Substitutions in a minibinder against the immunity protein Imm1

The target is the immunity protein Imm1 from Glycomyces: MFKVEWTAHELKPQAEIDELYGELQASIEIDGPGDLAVLIYAAKLLETGYAVARITGYPDRDWVLDYSDIVEFFMCLDAVVEALDAHSAGVIELYPGPDRTEFIVFDAGTGDVRLYRVPWLETTTFEPNSPLPRRITGRPMTTCARRDLVSHFSDLRREFARAAVEHDPRLAVLEPISRWSPN

The starting design is a minibinder of 69 residues: MSREELEKYFEEVLEELFKLDFEVFKELKLAYMLWKYQGKPKTAKKQVEKIAEENPDYAEKPRKIAENL

The predicted pose of the binder on its target:
């Protein structure tokens, strides 16, 4: 099954943490609070050796996600889970495969989730929560169980938030980390 | 430059970088998201300026974006 697996997250030297946190504080001071700036800080904090996570169980290869990949993925993740629950279609904003010119496009309309590799420029024309164009559904695909994918994606936010708070407890009160913390 | 003109230019630079330097593309994409989807033009400006400083061989277009944010 397609999975996101966490890599090792080594604690950074305090001077580096202070610099990264200072960037977050500056963003809040000039433009106010925002989920994306907090995610950027948290992902950079956990990034070790240019990796935060790894994709496994995708056809052809595994690949590494850096801080910017994780941030972009988490920004779309709520919409992805919502579309999966609605048995709809959508785009997972990850850059898979050997050419990195493609997104993962999914269709949950038939029970199992069908995953397609689609040139990312084509995905800019897709309508939200709408059927995929016929030209996409004729391509080679893979499948996974919808419930397994939803369960996995739902756990990722909590797992990330826990790891981030372990590295900097100040994140426990900052959105989106605070709302992803377990109770 | 108008908001619509800046958006188009920003997207054109992103399309170019996607082919030339994928790591810089990803960083610039985050600045684009800060501006377009989070309403954070000043934060986006600082990030684009940092990208230009760190990538002198490809600084002119990012600097033009930053000047218009």
């Amino acid at each position: 099954m397609f999975k996101v697996e966490w890599t090792a997250h080594e604690l950074k030297p305090q001077a580096e943490i202070d610099e990264l946190y200072g960037e977050l504080q500056a963003s809040i001071e000039i433009d106010g609070p925002g989920d994306l700036a907090v995610l950027i800080y948290a992902a950079k904090l956990l990034e070790t050796g240019y990796a935060v996570a790894r994709i496994t169980g995708y056809p052809d290869r595994d690949w590494v996600l850096d801080y910017s990949d994780i941030v972009e993925f988490f920004m779309c993740l709520d919409a992805v889970v919502e579309a999966l629950d609605a048995h709809s279609a959508g785009v997972i904003e990850l850059y898979p495969g050997p050419d990195r010119t493609e997104f993962i496009v999914f269709d949950a309309g038939t029970g199992d989730v069908r995953l397609y590799r689609v040139p990312w420029l084509e995905t800019t024309t897709f309508e939200p929560n709408s059927p995929l164009p016929r030209r996409i559904t004729g391509r080679p695909m893979t499948t996974c169980a919808r419930r397994d994918l939803v369960s996995h994606f739902s756990d990722l936010r909590r797992e990330f938030a826990r790891a981030a708070v372990e590295h900097d407890p100040r994140l426990a009160v900052l959105e989106p980390i605070s709302r992803w913390s377990p109770n | 430059m108008s908001r619509e003109e800046l958006e188009k230019y920003f997207e054109e630079v992103l399309e170019e970088l996607f082919k030339l330097d994928f790591e810089v593309f990803k960083e610039l994409k985050l600045a684009y998201m800060l501006w377009k989807y989070q309403g954070k033009p000043k934060t986006a400006k600082k990030q684009v300026e940092k990208i230009a400083e760190e990538n002198p061989d490809y600084a002119e277009k990012p600097r033009k974006i930053a000047e218009n944010l």

Nothing here is measured; all structures and outcomes are computed predictions.

The first mutant combines F25W, T43H and K50R. In the starting binder, F25 rests against target Y95, T43 hydrogen-bonds to target S27 and D31, and K50 forms a salt bridge with target E23. Compared with the start, these substitutions produce much looser predicted binding. The mutant cannot be placed reliably on the target. All three side chains grow, so crowding is plausible, but none can be singled out.

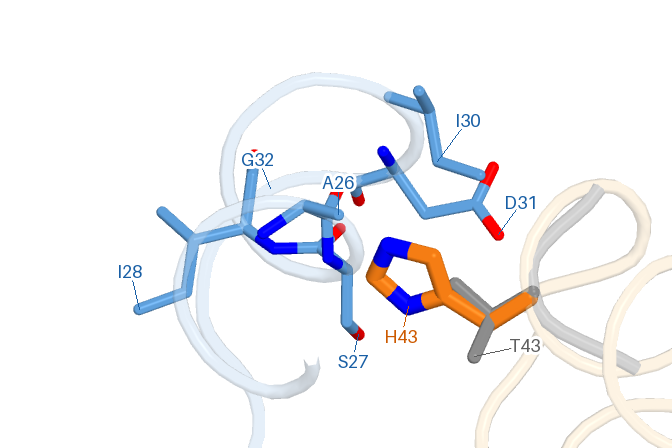
T43H overlaid on the earlier design's pose, with the old side chain gray, the new one orange, and target residues, including S27, I30 and D31, blue. Throughout, dashed lines are the polar contacts of just the one model drawn; some don't hold up in repeat predictions, and the text doesn't count them.

The next mutant carries F22Y, E23D and F25Q in the binder's second helix, where F22 touches target Y95 and R100, E23 lies near target D66, and F25 meets target Y95. Following these substitutions, the complex shows impaired predicted binding. Its geometry is too uncertain to reveal a cause.

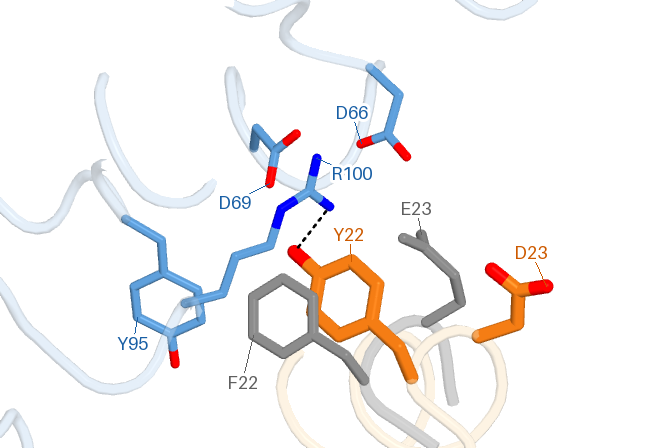
F22Y and E23D with target D66, D69, Y95 and R100.

E23K reverses the charge of the binder glutamate near target D66. The net result is improved predicted binding. K23 finds no lasting partner, while binder F22 shifts from target R100 to G97 and P98. The gain probably reflects relief of repulsion between two acidic side chains. E23K is carried forward.

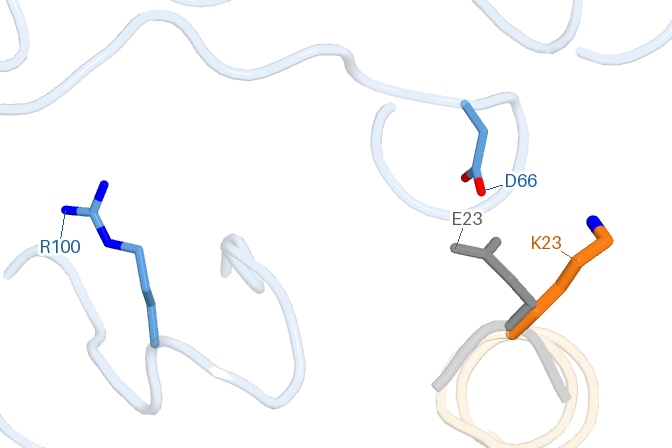
E23K with target D66 and R100.

P41T replaces the proline that opens the binder's third helix and only grazes target D31. Compared with the best design so far, it produces looser predicted binding. Threonine is just as peripheral, but binder K40 loses its hydrogen bond to the backbone of target G32, and binder F22 leaves target G97 and P98. Proline's rigidity may help hold the adjacent loop in place.

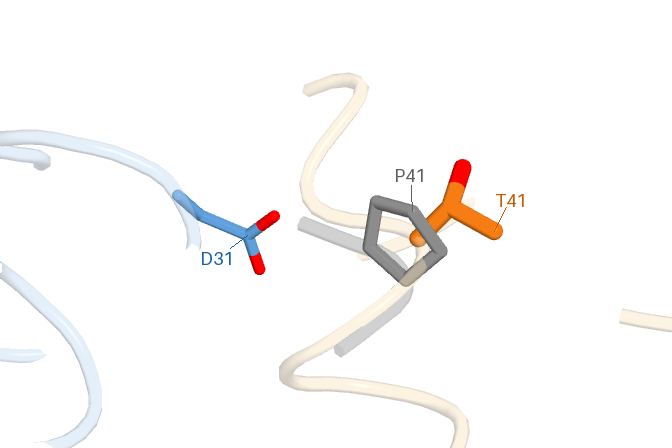
P41T with target D31.

M33P alters a second-helix methionine that lies against target M75. Following this substitution, the modelled complex shows severely impaired binding. No dependable arrangement emerges. Proline lacks the amide hydrogen needed within a helix, so it probably distorts this one while also removing a nonpolar contact.

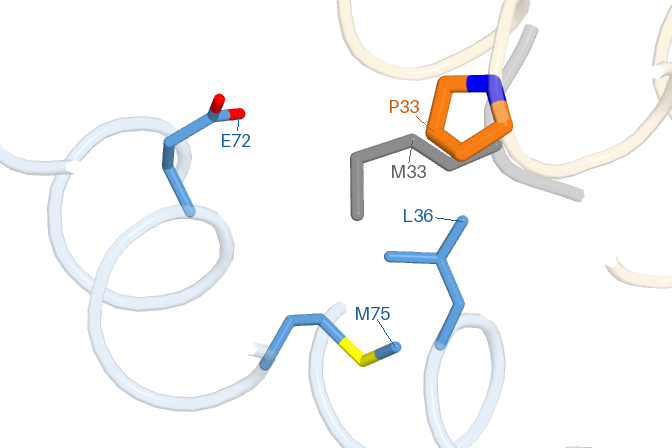
M33P with target L36, E72 and M75.

F22W, E27T and K29R come together in the second helix. Binder F22 covers target Y95, G97 and P98, E27 brushes target Y67, and K29 forms salt bridges with target E72 and E93 and a hydrogen bond with target Y95. The overall prediction is poorer binding. R29 keeps those bonds and T27 remains marginal, whereas W22 retains only P98. Tryptophan may be too bulky for this target loop, although its effect is not isolated.

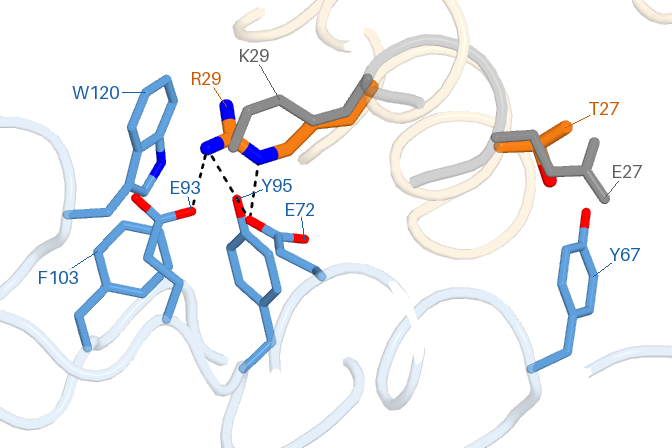
K29R and E27T with target residues including Y67, E72, E93 and Y95.

E27L puts leucine in place of the binder glutamate at the edge of target Y67. Relative to the best design so far, it produces looser predicted binding. Leucine engages the tyrosine no more closely, and binder F22 loses target G97 and P98. A nonpolar side chain may gain little where it finds so little surface to cover.

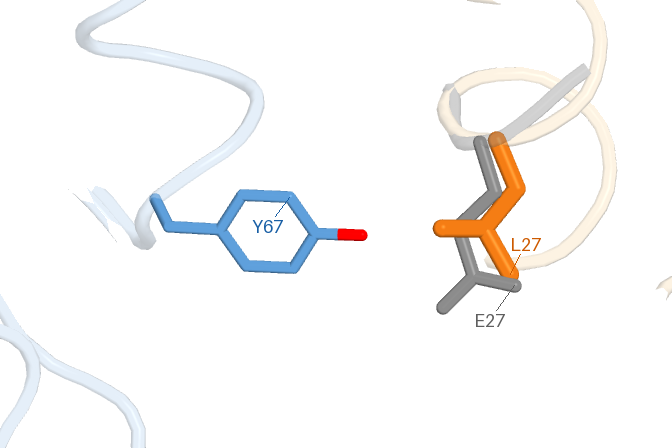
E27L with target Y67.

K40M lies in the loop between the binder's second and third helices, where lysine hydrogen-bonds to the backbone of target D31, G32 and P33. Following K40M, the complex shows greatly improved predicted binding. Methionine settles against target D31, G34 and A37, and binder L34 now reaches target I40. The likely explanation is that a flexible nonpolar chain fills this niche without the cost of stripping water from a charge, outweighing the lost hydrogen bonds. K40M is retained alongside E23K.

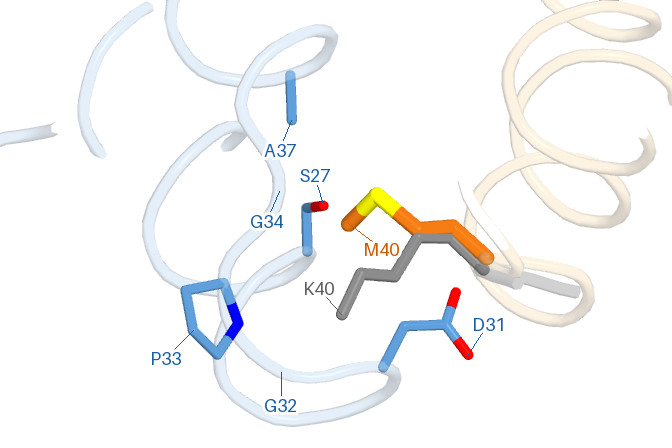
K40M with target S27, D31, G32, P33, G34 and A37.

I51V shortens a residue in the binder's third helix that has no persistent contact with the target. The predicted result is poorer binding. Valine also stays clear of the target, while binder M40 trades target G34 for S27 and binder K42 no longer rests against target D31. The effect seems indirect, perhaps arising from altered packing within the binder.

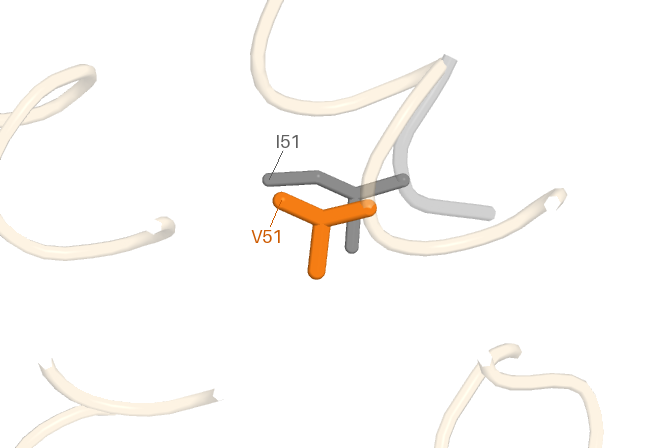
I51V, with no target residue near enough to be drawn.

Another mutant combines F18K, Q47K and Y58H. Binder F18, in the first helix, touches target Y95 and T101, while Q47 in the third helix and Y58 in a loop have no regular target partners. Compared with the best design so far, the trio produces roughly equivalent predicted binding. K18 lies against target W120, and both K47 and binder E27 hydrogen-bond to target Y67. However, K47 approaches the like charge of target K44, and binder F22 leaves target G97 and P98. Gains and losses may cancel, and the mutant is set aside.

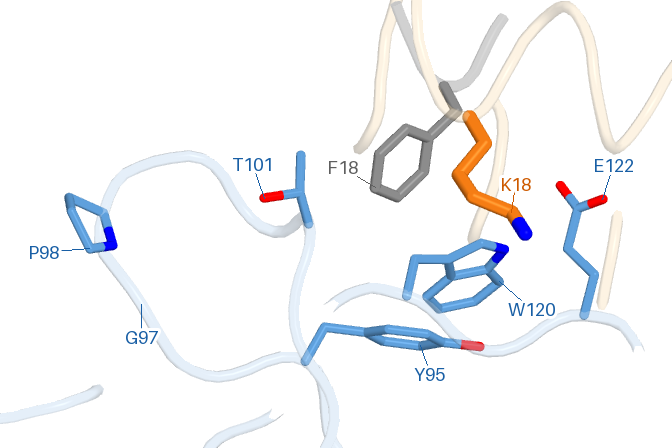
F18K with target residues including Y95, T101, W120 and E122.

F18K is then made alone, removing the binder ring that meets target Y95 and T101. Following this substitution, the complex shows essentially unchanged predicted binding. Lysine again lies against target W120, where its hydrocarbon stem may compensate for the lost contacts. The best design so far keeps F18.

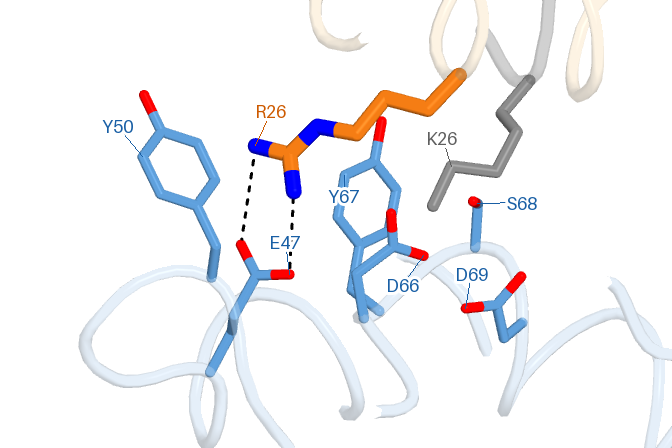
Wait.That placement belongs to the mutant made just before F18K alone, and shows K26R with target Y50, D66, Y67 and D69.

This mutant joins K26R, L34F and Q38Y in the second helix. Binder K26 forms salt bridges with target D66 and D69, L34 sits among target L36, A37 and I40, and Q38 hydrogen-bonds to the backbone of target D35 and L36. The overall prediction is far poorer binding. No trustworthy bound structure results. The larger side chains may disrupt a close fit, but their effects cannot be separated.

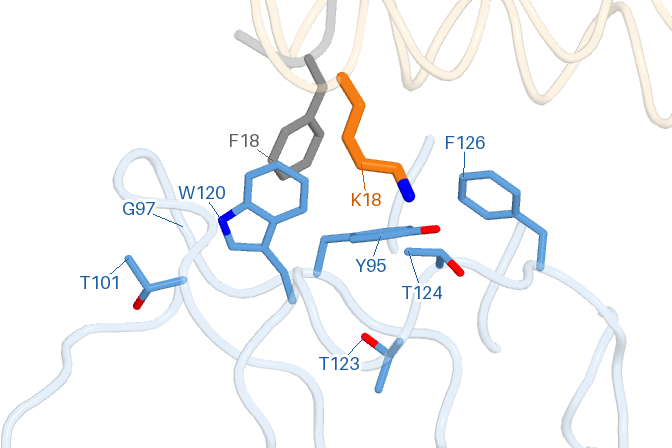
The single substitution F18K with target residues including Y95, T101 and W120.

F18K and Q47K next appear with F22H. Beforehand, binder F18 touches target Y95 and T101, F22 covers target Y95, G97 and P98, and Q47 has no stable partner. Compared with the best design so far, these substitutions produce tighter predicted binding. H22 keeps the ring contacts and adds hydrogen bonds to the backbone of target Y95 and G97. K18 forms a salt bridge with target E93, and K47 and binder E27 hydrogen-bond to target Y67. A compact polar ring plausibly suits the target loop, but F22H is never tested alone, so the gain belongs to the combination. All three are carried forward.

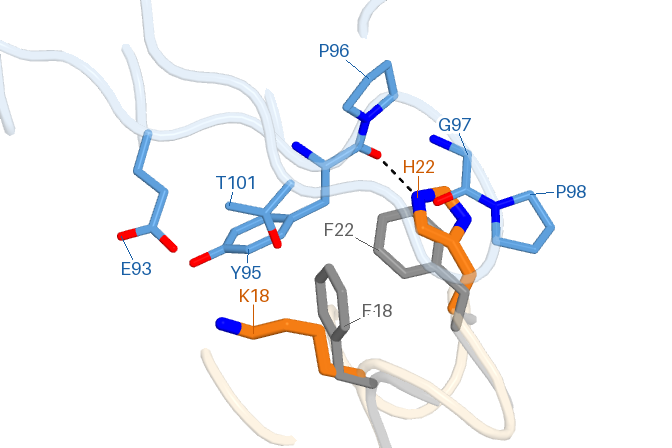
F22H and F18K with target residues including E93, Y95, G97 and P98.

L30H changes a second-helix leucine seated among target I40, Y67 and S68. Following L30H, the complex shows strongly impaired predicted binding. Histidine touches target I40, S68 and V71 but loses Y67, and binder E27 no longer lies against that tyrosine. Burying a polar ring in this largely hydrophobic patch is probably costly.

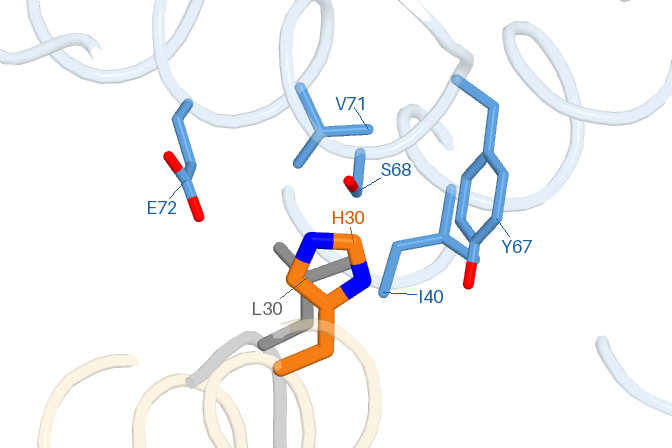
L30H with target I40, Y67, S68, V71 and E72.

E27D shortens the binder glutamate that now both hydrogen-bonds to target Y67 and rests against it. The result is poorer predicted binding. Aspartate preserves the charge and the hydrogen bond but loses the packing, suggesting that glutamate's extra length matters.

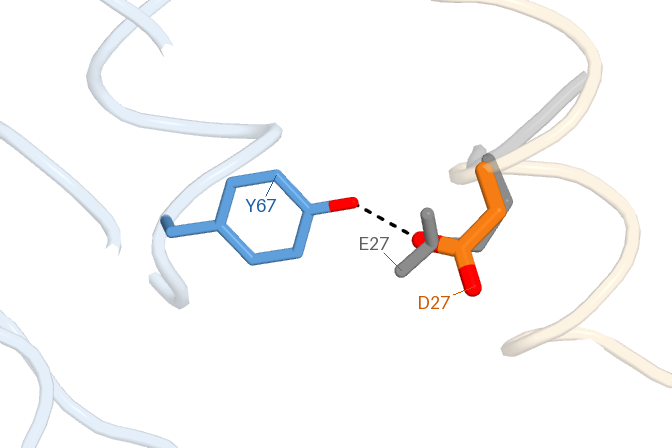
E27D with target Y67.

The best design overall, predicted to bind far better than the start, carries F18K, F22H, E23K, K40M and Q47K: MSREELEKYFEEVLEELKKLDHKVFKELKLAYMLWKYQGMPKTAKKKVEKIAEENPDYAEKPRKIAENL

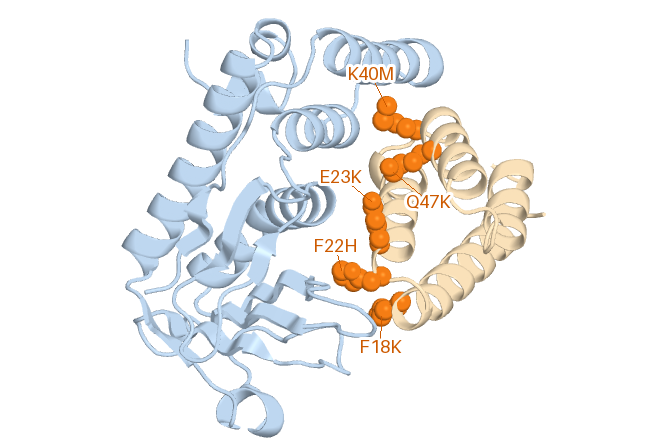
The final complex, with the target pale blue, the binder pale orange, and side chains that differ from the start as orange spheres.

The predictions favor a binder whose second helix presents nonpolar side chains, L30, M33 and L34, to target L36, I40, Y67 and M75, extended by methionine at loop position 40 beside target G34 and A37. Polar contacts surround this core. Binder K26 and K29 pair with target D66, D69 and E72, full-length E27 meets target Y67, and lysine is preferred to glutamate at position 23. Binder Q38, T43 and K50 add further polar links, though their individual worth is untested. Histidine at 22, against the target loop from Y95 to P98, is favored in combination with lysines at 18 and 47.

The same predictions disfavor a polar ring at binder position 30, proline at 33, leucine or aspartate at 27, and the peripheral substitutions P41T and I51V. Enlarging several interface side chains at once also fares poorly.